Side-chain substitutions in a minibinder against nucleotide kinase

The starting design is a 69-residue, three-helix minibinder that lies against a mostly helical surface of nucleotide kinase. All structures and binding effects described here are computational predictions, not measurements.

Target sequence: MENKYEYVNHPSHYTAGGVEAIDVIEAWDLNFNLGSVVKYISRAGKKPSGSLDKDHKQLEDLKKALWYMNREVERLAKLVDKSK

Starting design: MSSEEQIKALAMLLKIMLKALKKGASLEEAFKEFLEIVKKEKERRKKKSPKETFAEAIKDLKELKKKYD

Modelled complex:
């Protein structure tokens, strides 16, 4: 199975310079889930547009960001349940 | 910055990006615009007490999930 961790996808590949996504992650001290949200949103912003196939690839990345957002929401929901 | 505030801000970013994609607008410019918002919100949060923003973010995420699977 392909490794989905960031070390397989070098930071330079996601951002020419790595500044925009890393700036948010560091400024807000984001955890893995929320850091991944920013990563995939930034990656969608770097992909070309102007065709159905390219728009689909951008949407695919935004859906990945949504997936990690919901994963973090679930993580927090479980913590609230355990505090009962 | 609390986890709830982080989730609200990133849910807003995701909404901005999806709206830009639907309109055929530049996703790169939409992300840059968000960075300016983050900068302004950082200054505002120094003065403002937290509100119940988590429930609002959850509602927004559920709507996005239904819309985009």
């Amino acid at each position: 199975m392909e490794n989905k961790y960031e070390y397989v996808n070098h930071p330079s590949h996601y951002t020419a310079g790595g500044v925009e996504a890393i700036d948010v992650i560091e400024a807000w001290d984001l955890n893995f889930n929320l850091g991944s949200v920013v990563k995939y949103i930034s990656r969608a912003g770097k992909k070309p547009s102007g065709s159905l196939d390219k728009d689909h690839k951008q949407l695919e990345d935004l859906k990945k960001a949504l997936w990690y957002m919901n994963r973090e929401v679930e993580r927090l929901a479980k913590l609230v349940d355990k505090s009962k | 910055m609390s986890s709830e505030e982080q989730i609200k801000a990133l849910a807003m970013l995701l909404k901005i990006m999806l709206k830009a994609l639907k309109k055929g607008a530049s996703l790169e410019e939409a992300f840059k615009e968000f960075l300016e918002i983050v900068k302004k919100e950082k200054e505002r949060r120094k003065k403002k007490s937290p509100k119940e923003t988590f429930a609002e973010a959850i509602k927004d995420l559920k709507e996005l999930k239904k819309k985009y699977d």

The binder's first helix lays Ile7, Leu10, Leu14 and Met17 along a hydrophobic strip that includes target Leu34, Ile41, Leu62 and Met69, while its Gln6 hydrogen-bonds to the backbone of target Trp28. The second helix reaches target Trp28, Ile41 and Ala44, and the third meets the stretch from target Leu59 to Leu76. Each round modifies the best design so far, called the template.

1. Methionine in place of Leu13, in the first helix, leaves predicted affinity about the same. Both side chains rest against target Ile41, which seems to accept either hydrophobic partner. The template keeps leucine.

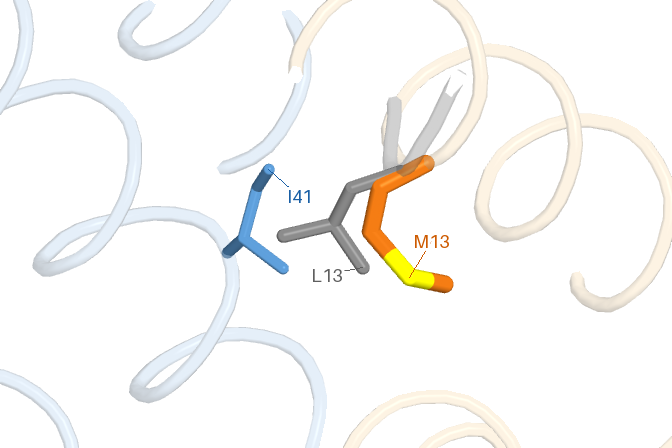
Methionine in place of Leu13 beside target Ile41, with the old side chain gray, the new one orange and target residues blue. The close-ups each come from a single predicted structure, whose polar contacts are dashed; the text counts only contacts that most of the models share.

2. With tyrosine in place of Ile7, also in the first helix, predicted affinity falls sharply. Isoleucine sits among target Leu34, Met69 and Glu72, where a large ring may not fit. The variant cannot be placed reliably, so crowding remains an inference.

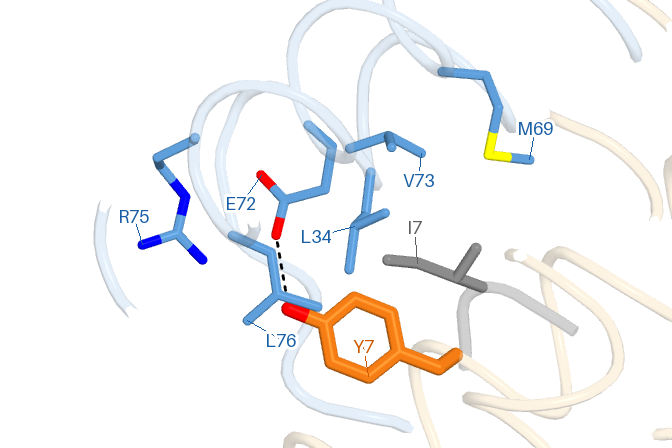
Tyrosine in place of Ile7, with target Leu34, Met69 and Glu72.

3. Phenylalanine in place of Met17 is predicted to weaken binding greatly. The flexible methionine reaches from the first helix to target Ile41 and Leu62. A rigid ring may adapt poorly to that space, although no dependable pose shows this.

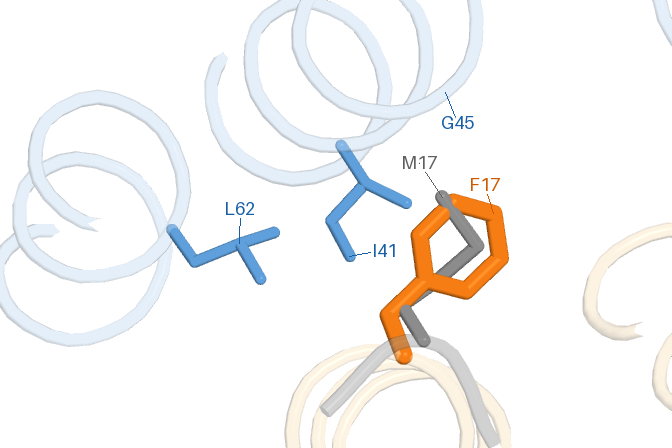
Phenylalanine in place of Met17, with target Ile41, Gly45 and Leu62.

4. Arginine in place of Lys65, in the third helix, makes little difference to predicted affinity. Arginine settles against target Leu66 and Asn70, which lysine only grazes, but the closer contact brings no evident benefit and is not retained.

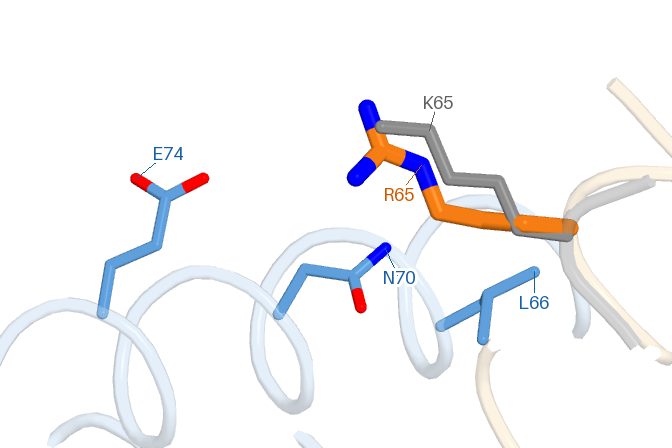
Arginine in place of Lys65, near target Leu66, Asn70 and Glu74.

5. This round puts glutamate in place of Ser3, histidine in place of Leu13 and methionine in place of Leu27, and predicted affinity falls. Glu3 forms a salt bridge with target Arg75 but approaches the like charge of target Glu72. His13 offers target Ile41 a more polar partner, while Met27, in the second helix, trades target Ala44 for Leu62. Any of the three could be responsible.

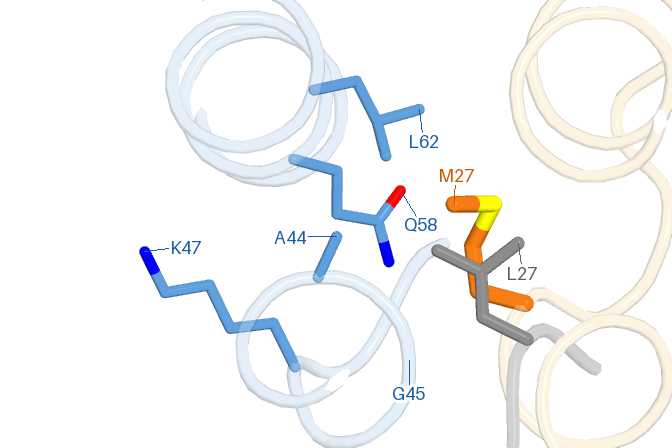
Methionine in place of Leu27, with target Ala44, Gln58 and Leu62.

6. Isoleucine in place of Leu14, midway along the first helix, is predicted to weaken binding. The side chain gains target Val37 and Met69 but loses Leu62. Since the two residues are isomers, the position of the branch probably matters here.

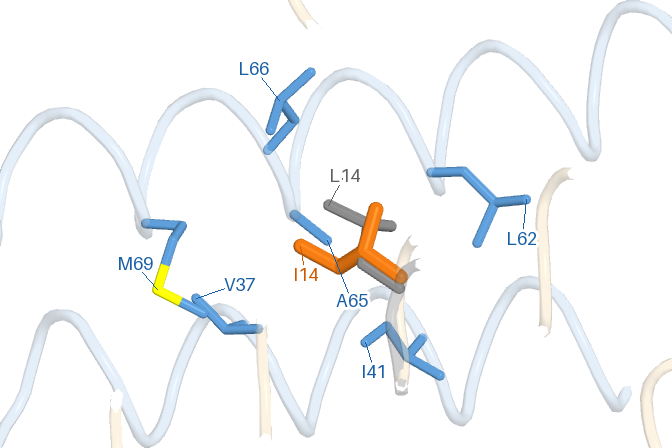
Isoleucine in place of Leu14, among target Val37, Ile41, Leu62 and Met69.

7. With aspartate in place of Glu41, in the second helix, predicted affinity rises. Glutamate has no lasting target contact, and the shorter aspartate only brushes target Trp28. Elsewhere, binder Phe31 gains target Val38 and binder Tyr68 loses target Leu59. These shifts do not clearly explain the gain. Asp41 enters the template.

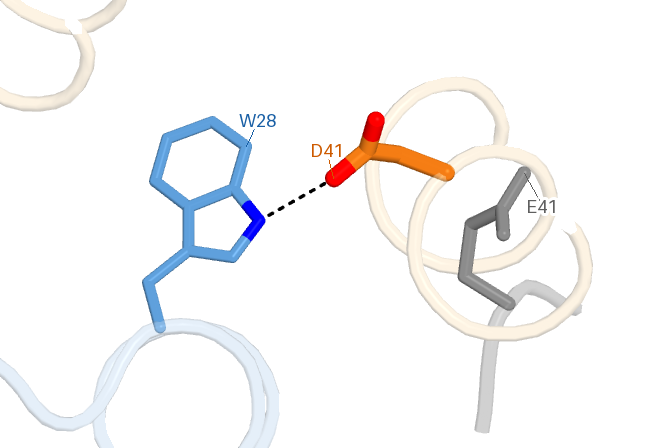
Aspartate in place of Glu41 near target Trp28, with the old binder superposed on the new pose.

8. Valine in place of Ile58, in the third helix, leaves predicted affinity essentially level. Valine meets target Val73, whereas isoleucine has no persistent partner in the current template. That contact appears to count for little, and isoleucine stays.

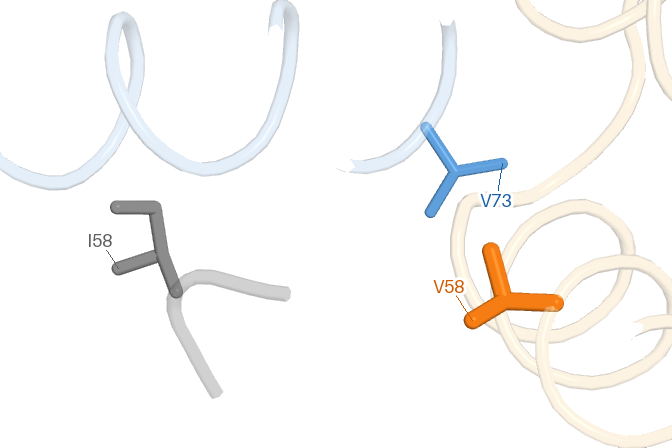
Valine in place of Ile58 near target Val73, with the old binder superposed on the new pose.

9. Valine in place of Ser3, together with tryptophan in place of Val38, is predicted to strengthen binding. Val3 keeps serine's contact with target Leu76 and may suit that nonpolar neighbour better. In the second helix, Trp38 only skims target Trp28, whereas valine lay against both it and target Val24. Neither substitution can be credited alone, and both are carried forward.

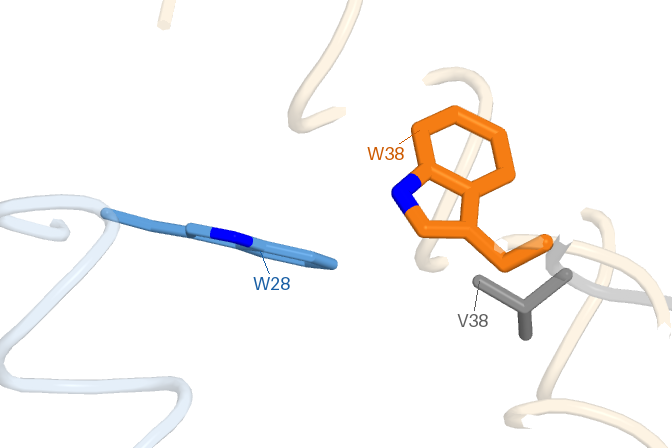
Tryptophan in place of Val38 near target Trp28, with the old binder superposed on the new pose.

10. With glycine in place of both Ala11 and Leu13, predicted affinity falls. Position 11 hardly reaches target Met69 either way, but position 13 loses its contact with target Ile41. That loss may contribute, as may the tendency of glycine to loosen a helix.

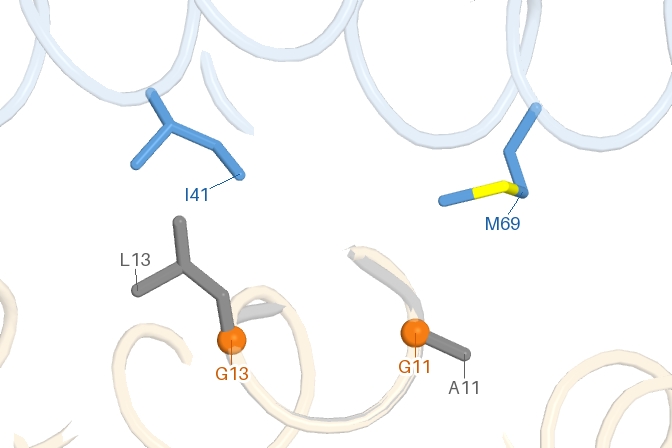
Glycine in place of Ala11 and Leu13, with target Ile41 and Met69.

11. Alanine in place of Phe34, in the second helix, raises predicted affinity. The position gives up its contact with target Trp28, while binder Phe31 gains target Val19, Ile41 and Ser42. Removing the ring may relieve crowding beside binder Trp38, one turn away, so the benefit may depend on that neighbour. Ala34 joins the template.

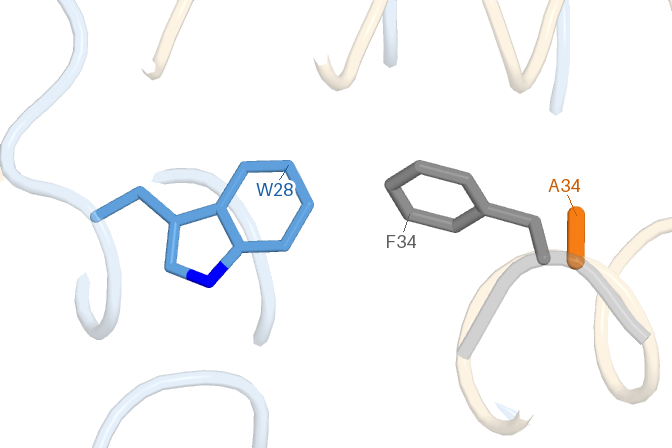
Alanine in place of Phe34, beside target Trp28.

12. Valine in place of Leu27, aspartate in place of Leu61 and glutamine in place of Leu64 are together predicted to weaken binding severely. Leu27 contacts target Ala44 and Gln58, and the two third-helix leucines cover target Met69 and Leu66. Polar groups plausibly disrupt this hydrophobic surface or the binder's own fold, but the variant has no trustworthy pose and the effects cannot be separated.

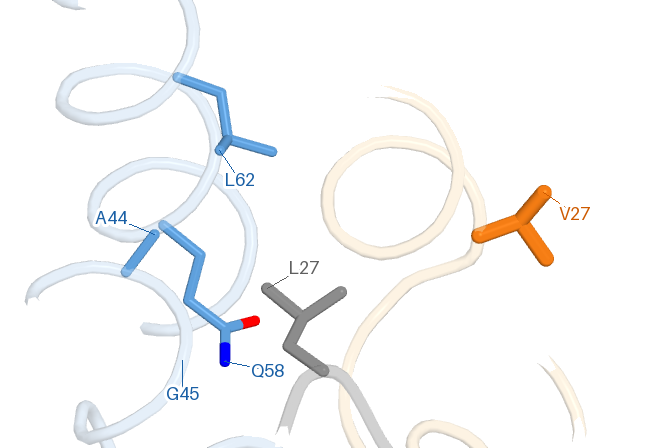
Valine in place of Leu27, superposed on the earlier pose, with target Ala44 and Gln58.

13. With phenylalanine in place of Ala34, valine in place of Trp38 and leucine in place of Ala57, predicted affinity rises. The restored Phe34 and Val38 each lie against target Val24 and Trp28. Leu57 reaches the same tryptophan from the third helix, where alanine had no stable contact, and binder Asp41 now hydrogen-bonds to it. Enclosing this large ring is a likely source of the joint gain, and all three substitutions pass into the template.

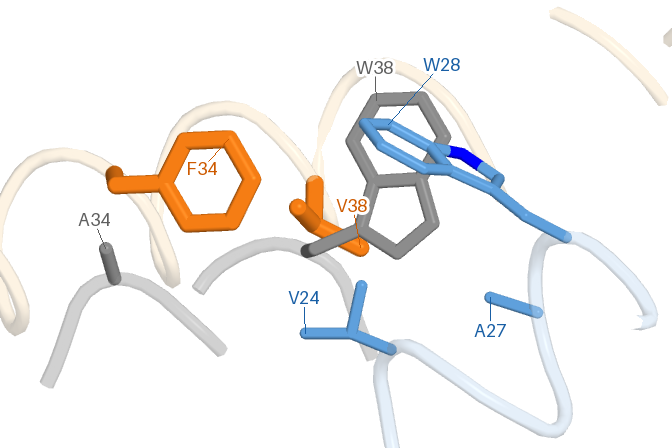
Phenylalanine in place of Ala34 and valine in place of Trp38, near target Val24 and Trp28, with the old binder superposed on the new pose.

14. Histidine in place of Gln6 and tryptophan in place of Phe31 produce no clear change in predicted affinity. His6 preserves the hydrogen bond to the backbone of target Trp28. Trp31 keeps the second helix's contacts with target Val38, Ile41 and Ser42 and adds a hydrogen bond to target Glu20, which may merely replace one with water. Neither is adopted.

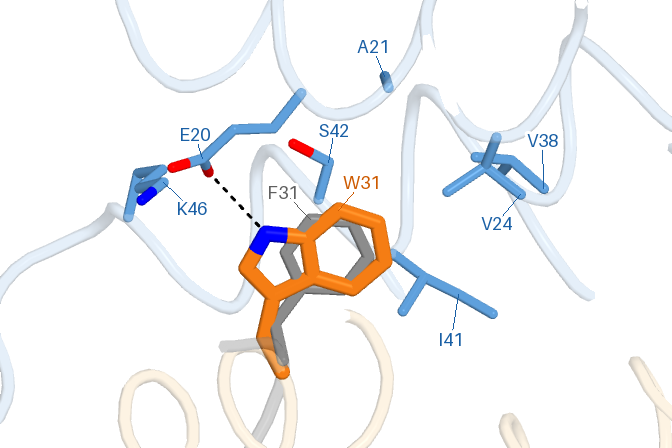
Tryptophan in place of Phe31, with target Glu20, Val38, Ile41 and Ser42.

15. Tyrosine in place of Leu27 and serine in place of Glu28, both in the second helix, lower predicted affinity. Tyr27 hydrogen-bonds to the backbone of target Ile41 and shifts from target Gln58 toward Gly45 and Leu62, while Ser28 loses a marginal contact with Gly45. Binder Met17 loses target Leu62, and binder Leu21 loses target Asp55 and Leu59, suggesting that the ring displaces the first helix.

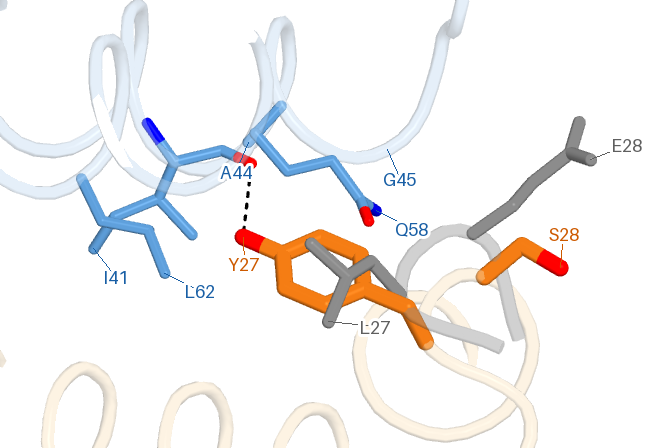
Tyrosine in place of Leu27 and serine in place of Glu28, with target Ile41, Gly45, Gln58 and Leu62.

16. With valine in place of Met1, threonine in place of Asp41 and methionine in place of Leu57, predicted affinity falls steeply. All three template residues touch target Trp28. Met57 still does, but the contact from the binder's N-terminus and the hydrogen bond from position 41 disappear. Uncovering the tryptophan probably matters, though no single substitution is isolated.

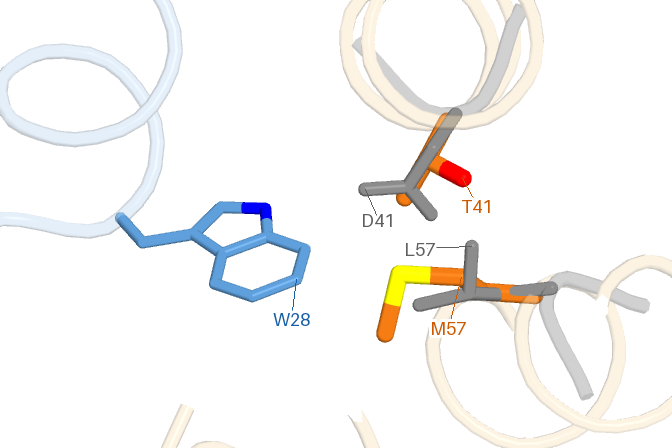
Threonine in place of Asp41 and methionine in place of Leu57, around target Trp28.

The best design is the template from round 13, which is predicted to bind far more strongly than the start and has a confidently modelled interface. Its net substitutions are valine in place of Ser3, aspartate in place of Glu41 and leucine in place of Ala57.

Final design: MSVEEQIKALAMLLKIMLKALKKGASLEEAFKEFLEIVKKDKERRKKKSPKETFAELIKDLKELKKKYD

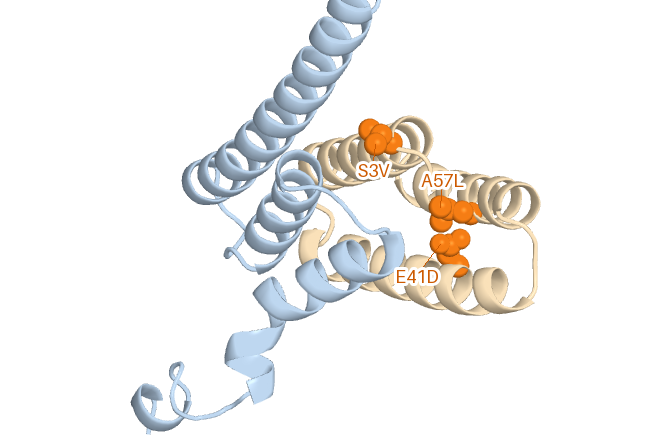
The final complex, with the target pale blue, the binder pale orange and side chains that differ from the start as orange spheres.

The predictions favor a binder that surrounds target Trp28, with nonpolar contacts from Met1, Ala9, Leu10, Phe34, Val38 and Leu57 and hydrogen bonds from Gln6 and Asp41. Along the target's hydrophobic strip they favor aliphatic side chains of particular shapes: isoleucine at binder position 7, leucine at 14, flexible methionine at 17, and leucine or methionine at 13. Binder Val3, Leu27 and an aromatic residue at 31 fit the edges, although these are tested only in combination.

The predictions disfavor the aromatic rings tried at binder positions 7 and 17, and bulky rings at both 34 and 38 at once. Less directly, they argue against tyrosine at 27, glycines in the first helix and polar residues at 61 and 64. An added contact, hydrogen bond or salt bridge is no assurance of higher predicted affinity, especially when existing packing is lost.